Q: What is the target?

A: A MerR family transcriptional regulator from Flavobacteriia, possibly just one domain of it. The site spans an acidic and hydrophobic loop, a nearby strand and several helical stretches.

Q: Here is the target: MKKPTVISIQQFCTHYDIPPSFIESLSDFDIIEIIVDDQKYIDVNQITIIEKMIRLHYDLNVNFEGLDVILNLLSRIENLQNEINSLHNKLDFHNHNLLT

And the starting nanobody, numbered sequentially along its chain: QVQLVESGGGLVQAGGSLTLSCVASGRISRNYTFGWFRQAPGKEREFVAAITWGDGYTNYADSVKGRFTISRDDAKNTVYLQMNSLKPEETAVYYCAAVFNLVVTSDPDEYSYWGQGTQVTVSS

A model of the two together, with the target as the first chain:
């Protein structure tokens, strides 16, 4: 079990030059999790998805409702891809066992 | 931030059934995935099953498919693992885990929140 590595919202927003209200809105729409301790933090494993949300929102003018839809669709695609890969591996193993 | 408490473990005869519960407290939303893992003495934690909170997408380890069922009750903030046709080799400490991610994973290192575990002992 691994303890999460976190970055404060202040540090993150300074680095990416975005307002903290953007991160708060992502949390309000259940797009990201905010960890509340002495300050507000985000787990660094969320950085990749947040970077995508920044580009979609600021470059392509997608509103937060749209970001939520996109997150859910991307997650469904990845789950389906993982299931397809698992089935392919299972089929390949079966065919290998038949030939050996 | 999520806190998890497992219950329902105990001693059961081989071929028997047991239901585990995991009560979640804190902020639960639709984008959490909850998982069950187990660890037998001297072994690594092993994935058993997972469920997404919001849409109920499930995934099972091959060794338990058809015998175990993961489910959840929104009103009680509880995830269940129904275990049927239990085998002695399924004796282990069972852990509930959670992560804020809709992509289901069997890797225990990807889960952020863990319960303290409940002992399941299956006698032959």
């Amino acid at each position: 079990m691994k303890k999460p590595t976190v970055i404060s919202i202040q540090q993150f927003c300074t680095h990416y030059d975005i307002p903290p209200s953007f991160i708060e809105s992502l949390s309000d729409f259940d797009i990201i999790e905010i960890i509340v301790d002495d300050q507000k933090y985000i787990d660094v494993n969320q950085i990749t998805i947040i970077e995508k949300m920044i580009r979609l929102h600021y470059d392509l003018n997608v509103n937060f409702e749209g970001l939520d839809v996109i997150l859910n669709l991307l997650s469904r695609i990845e789950n389906l891809q993982n299931e397809i890969n698992s089935l392919h591996n299972k089929l390949d193993f079966h065919n290998h066992n038949l030939l050996t | 931030q999520v806190q998890l408490v497992e219950s329902g473990g105990g001693l059961v005869q081989a071929g028997g059934s047991l239901t585990l519960s995991c009560v979640a407290s804190g902020r639960i939303s639709r984008n959490y995935t909850f998982g069950w893992f187990r660890q037998a003495p001297g072994k690594e934690r092993e994935f058993v099953a997972a469920i997404t909170w919001g849409d109920g997408y499930t995934n099972y380890a091959d060794s338990v498919k058809g015998r175990f069922t993961i489910s959840r009750d929104d009103a009680k903030n509880t995830v269940y693992l129904q275990m049927n046709s239990l085998k002695p080799e399924e004796t282990a400490v069972y852990y509930c885990a959670a992560v804020f991610n809709l992509v289901v994973t069997s890797d225990p290192d990807e889960y952020s929140y863990w319960g303290q575990g409940t002992q399941v002992t299956v006698s032959s």

What do the answers rest on?

A: Every structure and binding outcome is computed, not measured. Each round changes the binder and is compared with the incumbent, the best design so far.

Q: How does N31I+F100W+D109I alter the way the binder recognises the target?

A: Predicted recognition worsens sharply. In the incumbent, Asn31 in CDR1 hydrogen-bonds to the backbone of target Asp30, while Phe100 in CDR3 rests on the target's Asp30–Glu33 loop. Binder Asp109 has no stable contact. Isoleucine cannot make that bond and tryptophan may crowd the loop, but the variant has no reliable pose to check.

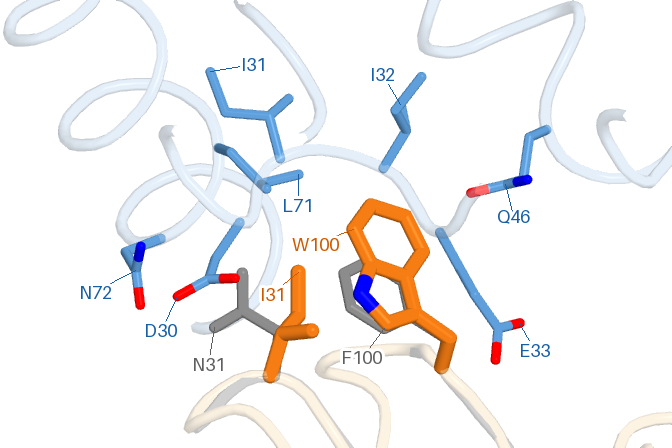
F100W and N31I overlaid on the earlier pose near target Asp30–Glu33, with old side chains gray, new ones orange and target residues blue. The close-ups each come from a single predicted structure, whose polar contacts are dashed; the text follows the consensus of the predictions, so the two can differ.

Q: If F100Q+L102F+Y113N were adopted, would it be worth keeping?

A: No, predicted binding declines steeply. These CDR3 replacements remove the ring on the loop, the leucine against target Asn72 and Ser75, and the tyrosine bonded to target Glu33. The model cannot place the variant convincingly, so the cause stays open.

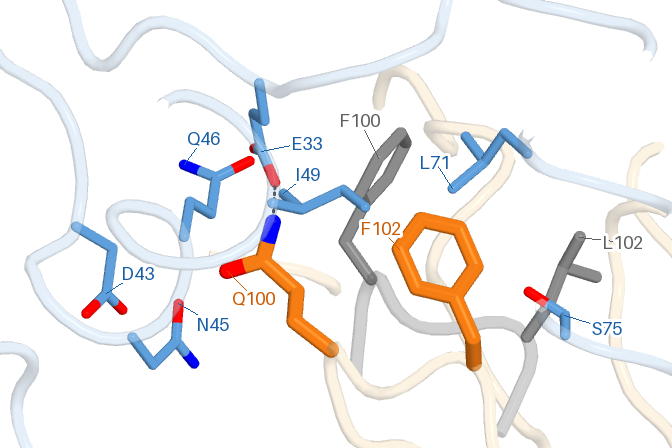
F100Q and L102F near target Glu33, Leu71 and Ser75.

Q: Before I put N31H+F100R+V103N on the order sheet, does it hurt binding?

A: Yes, badly, by prediction. The binder's Phe100 and Val103, which lies against target Ser75 and Glu78, both turn polar. Lost hydrophobic packing is plausible, though again no trustworthy pose emerges.

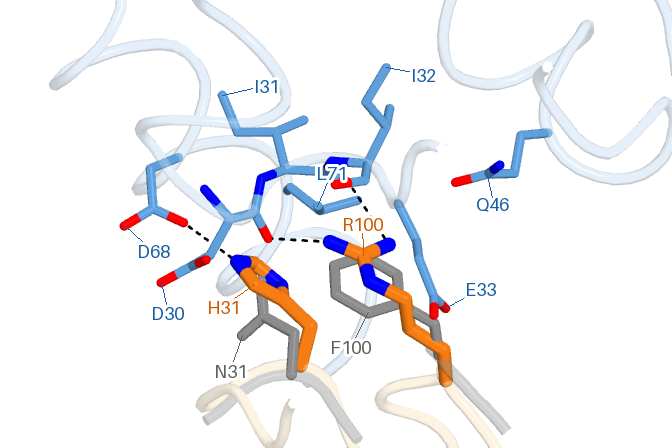
F100R and N31H near target Asp30–Glu33 and Asp68.

Q: Is T52A+V103I something I'd regret ordering?

A: Probably; modelled binding gets worse. Binder position 52, in CDR2, makes no lasting contact either way, and Ile103 meets the same target residues as valine. The contacts don't explain the decline.

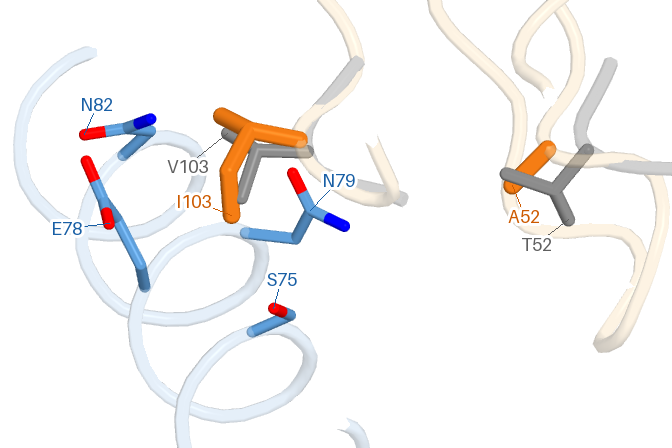
V103I and T52A with target Ser75, Glu78 and Asn79.

Q: How does N31R+W53L+V103I affect recognition?

A: It worsens in the model. Binder Arg31 lies against target Asp30 and Leu71 without asparagine's hydrogen bond, and binder Arg30 loses its salt bridge to Asp30. Neither tryptophan nor leucine at CDR2 position 53 holds the target steadily, so any effect there may be indirect.

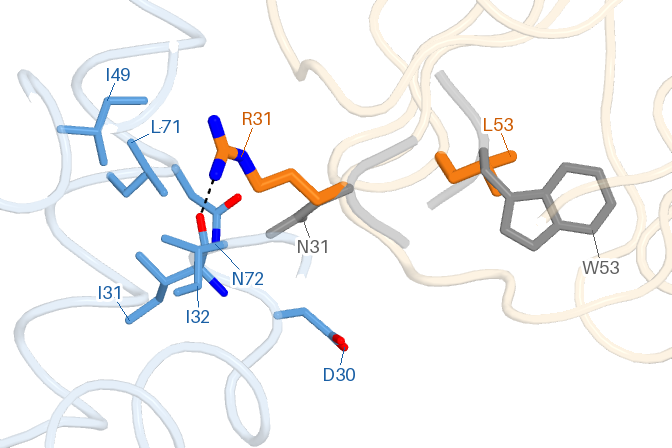
N31R and W53L near target Asp30, Leu71 and Asn72.

Q: Would N31R alone be worth keeping?

A: Yes, predicted binding improves, making this the incumbent. Arginine keeps the bond to target Asp30's backbone, packs along Asp30, Ile31 and Leu71, forms a salt bridge with Asp68 and hydrogen-bonds to Asn72. Its length and charge apparently let it span loop and helix. The previous round's decline therefore seems to involve its companions.

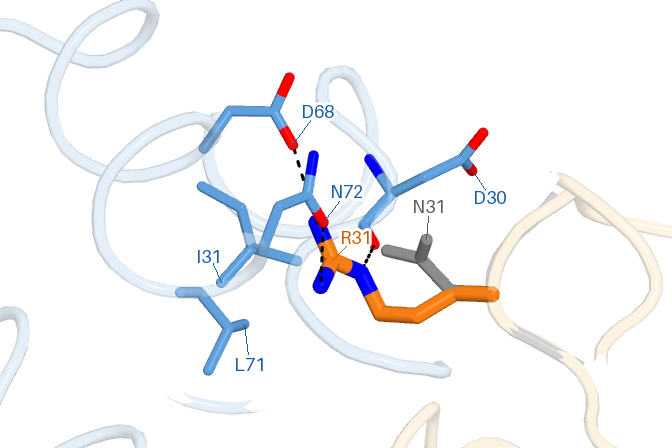
N31R among target Asp30, Asp68, Leu71 and Asn72.

Q: Before I order R31N+Y57R+F100H, does it hurt binding?

A: Yes, binding is expected to suffer. Binder Asn31 cannot reach target Asp68 or Asn72. In CDR2, Tyr57 touches target Asn79 and bonds to Glu83, whereas arginine sits near the target's like-charged Arg76. Binder His100 adds bonds to target Asp30, evidently without compensating.

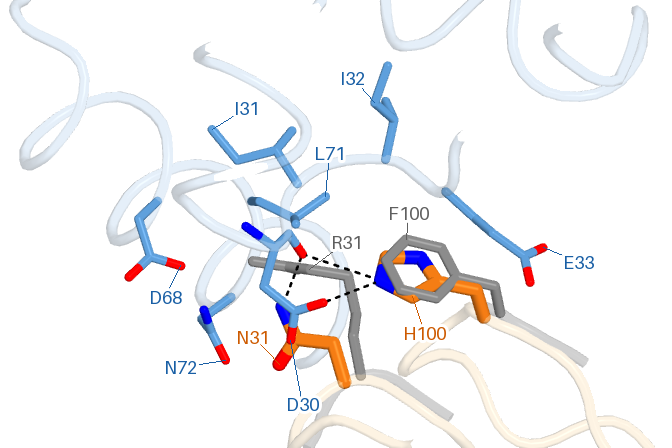
F100H and R31N near target Asp30–Glu33 and Asp68.

Q: Would I regret Y57W+F100Y+L102D?

A: No, it improves predicted binding and becomes the incumbent. Binder Trp57 gives up the bond to target Glu83 but covers Leu80 as well as Asn79. Binder Tyr100 keeps a ring on the loop and adds a bond to target Asp30's backbone. Binder Asp102 trades leucine's packing for a hydrogen bond to target Ser75, suiting this polar helix face. No single replacement can take the credit.

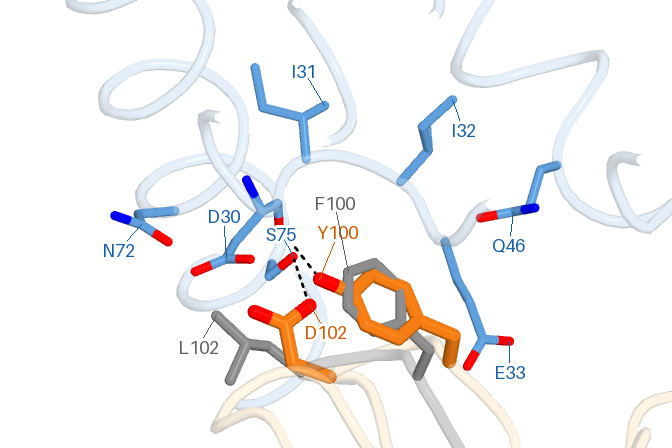
F100Y and L102D near target Asp30–Glu33, Asn72 and Ser75.

Q: What does R31Y+V104S do to recognition?

A: The prediction is far worse, with no dependable pose. Tyrosine cannot reproduce arginine's salt bridge to target Asp68, a likely cost. Binder Val104 bonds to target Asn79 through its backbone, which serine could also do in principle.

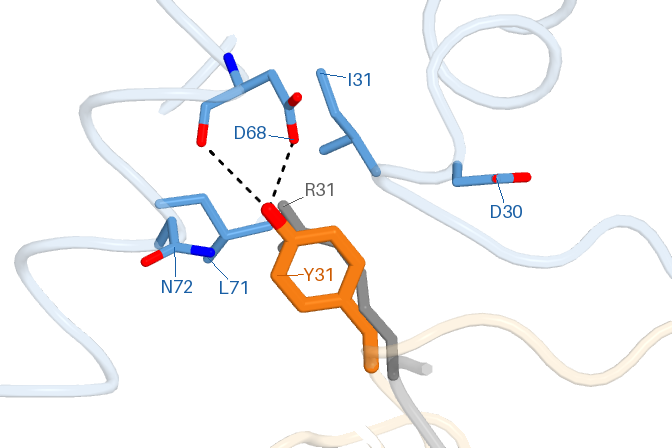
R31Y near target Asp30, Asp68 and Asn72.

Q: Would W57Y+Y100F+V103R be worth adopting?

A: No, computed binding falls a long way. Binder Tyr57 loses steady contact, Phe100 lacks the hydroxyl for bonding to target Asp30, and Arg103 only grazes the helix that valine sits against. The unchanged binder Arg31 also lets go of target Asp68 and Asn72.

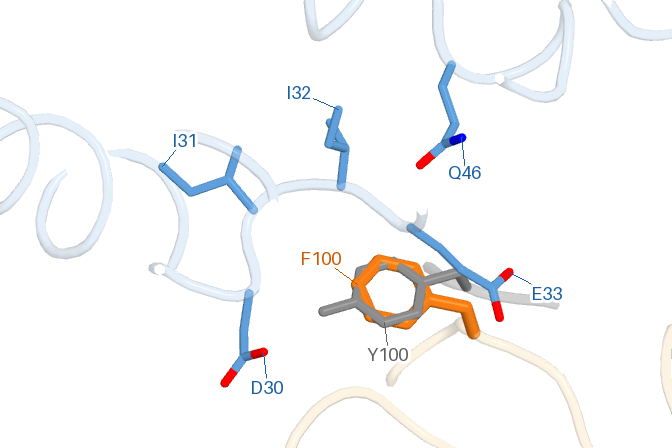
Y100F beside target Asp30–Glu33.

Q: Does Y32H+W57L+Y100Q hurt binding?

A: Yes, according to the model. In CDR1, His32 loses tyrosine's bond to target Glu33. Binder Leu57 touches target Asn79 but not Leu80, and Gln100 bonds to the target loop's backbone while covering less of it. Large rings may fill these surfaces better.

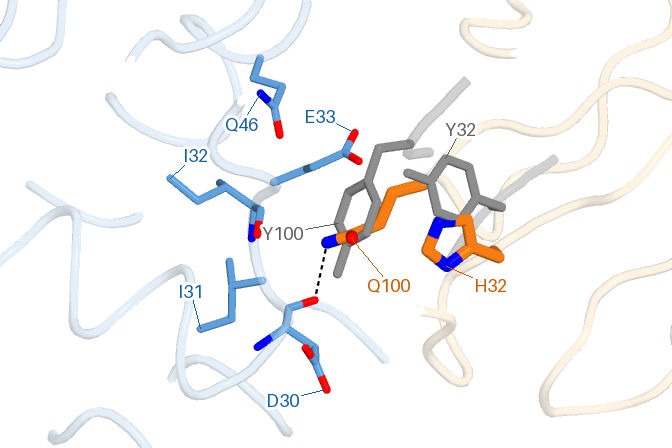
Y100Q and Y32H beside target Asp30–Glu33.

Q: Is T52S an order I'd regret?

A: Not really; predicted binding is about the same, and the incumbent stays. Neither side chain engages the target consistently, which may be why losing a methyl group matters little.

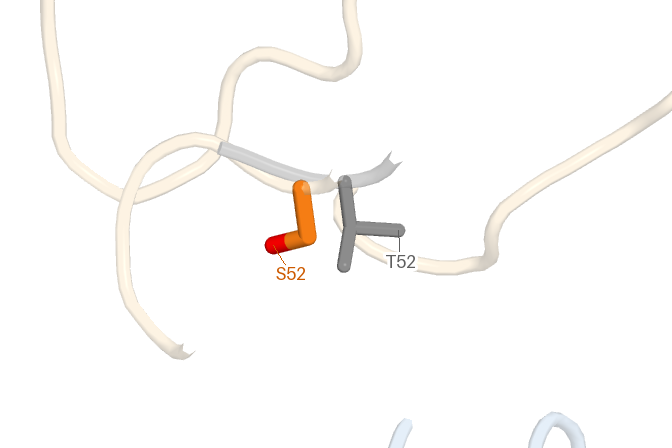
T52S, with no target residue close enough to draw.

Q: How does V99H+D109W+Y113N change recognition?

A: Modelled recognition deteriorates greatly. In this incumbent, binder Asp109 forms a salt bridge with target Lys2, which tryptophan merely leans on. Binder Asn113 loses tyrosine's hold on target Glu33, and His99 in CDR3 loses valine's faint contact with target Asn45. The lost polar links are the likelier causes.

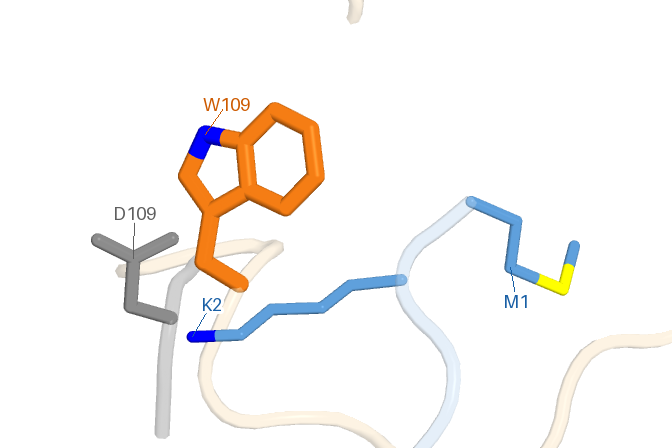
D109W beside target Met1 and Lys2.

Q: Is V99Y+V104T worth keeping?

A: Yes, predicted binding improves, and it takes over as incumbent. Binder Thr104 retains the backbone bond to target Asn79 and adds backbone and side-chain bonds to Asn82. Threonine offers valine's shape with a hydroxyl, a sensible match for asparagines. Binder Tyr99 only brushes target Asn45, as valine does, but its share cannot be separated.

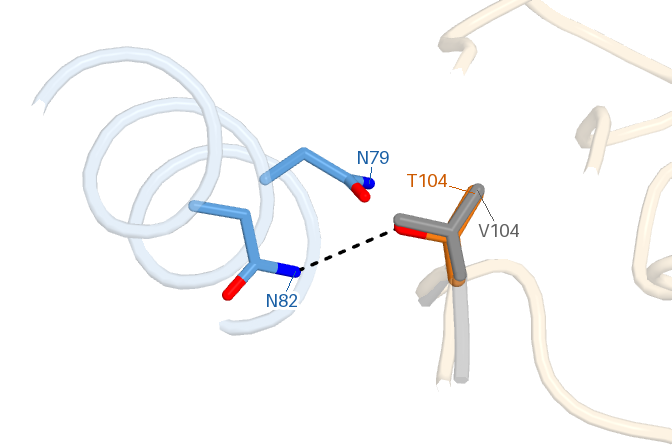
V104T beside target Asn79 and Asn82.

Q: Before W57Y+Y100F+V103I goes on the sheet, does it harm binding?

A: Yes, severely in the prediction. Binder Tyr57 regains target Glu83 but leaves Leu80, Phe100 drops the bond to target Asp30, and Ile103 adds no contact. Binder Arg31 again loses target Asp68 and Asn72, hinting that the rings at 57 and 100 help position it.

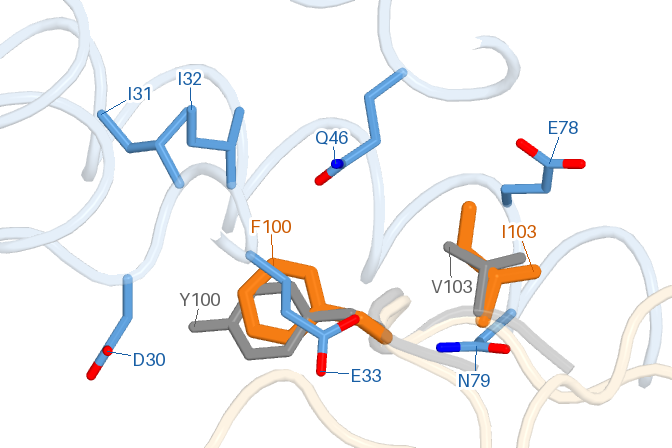
Y100F and V103I near target Asp30–Glu33, Glu78 and Asn79.

Q: Would I regret Y32F+T52S+S112E?

A: Probably; expected binding gets much worse. Binder Phe32 has no hydroxyl for target Glu33. In CDR3, Ser112 bonds to target Asp43 and Asn45, whereas glutamate puts negative charge near Asp43 and Glu33. Binder Arg31 also loses its salt bridge. T52S alone is neutral in an earlier incumbent, so the other replacements look more responsible.

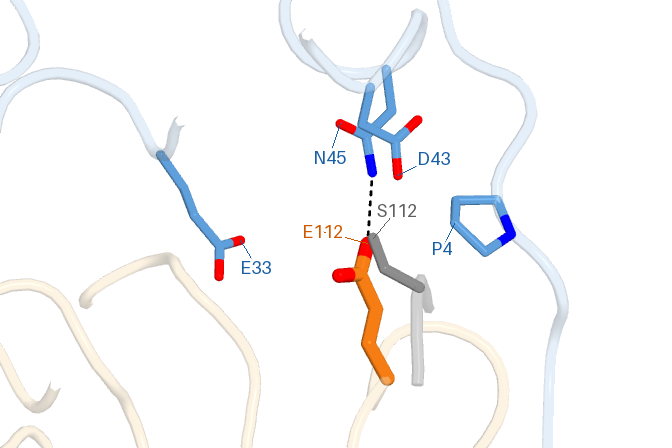
S112E near target Glu33, Asp43 and Asn45.

Q: Which design comes out best?

A: The one carrying N31R+Y57W+V99Y+F100Y+L102D+V104T, predicted to bind far better than the start, with a confidently modelled interface.

Its sequence: QVQLVESGGGLVQAGGSLTLSCVASGRISRRYTFGWFRQAPGKEREFVAAITWGDGWTNYADSVKGRFTISRDDAKNTVYLQMNSLKPEETAVYYCAAYYNDVTTSDPDEYSYWGQGTQVTVSS

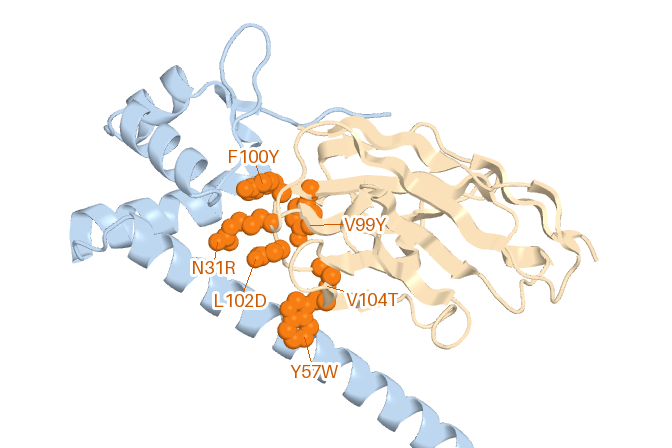
The final complex, target pale blue and binder pale orange, with side chains that differ from the start as orange spheres.

Q: What does this target want from a binder?

A: The predictions favor arginine at binder position 31, reaching from the target's loop to Asp68 and Asn72; this is the only gain isolated to one replacement. They also favor tyrosines at binder positions 32, 100 and 113, bonding to target Asp30 and Glu33. Along the target's Ser75–Asn82 helix, they favor the binder's broad Trp57, compact Val103, and hydrogen-bonding Asp102 and Thr104.

They lean against stripping those tyrosine hydroxyls, enlarging binder position 103, or placing like charges together, as with binder Glu112 near target Asp43 or binder Arg57 near target Arg76. These cautions come from combined replacements, so each remains an inference.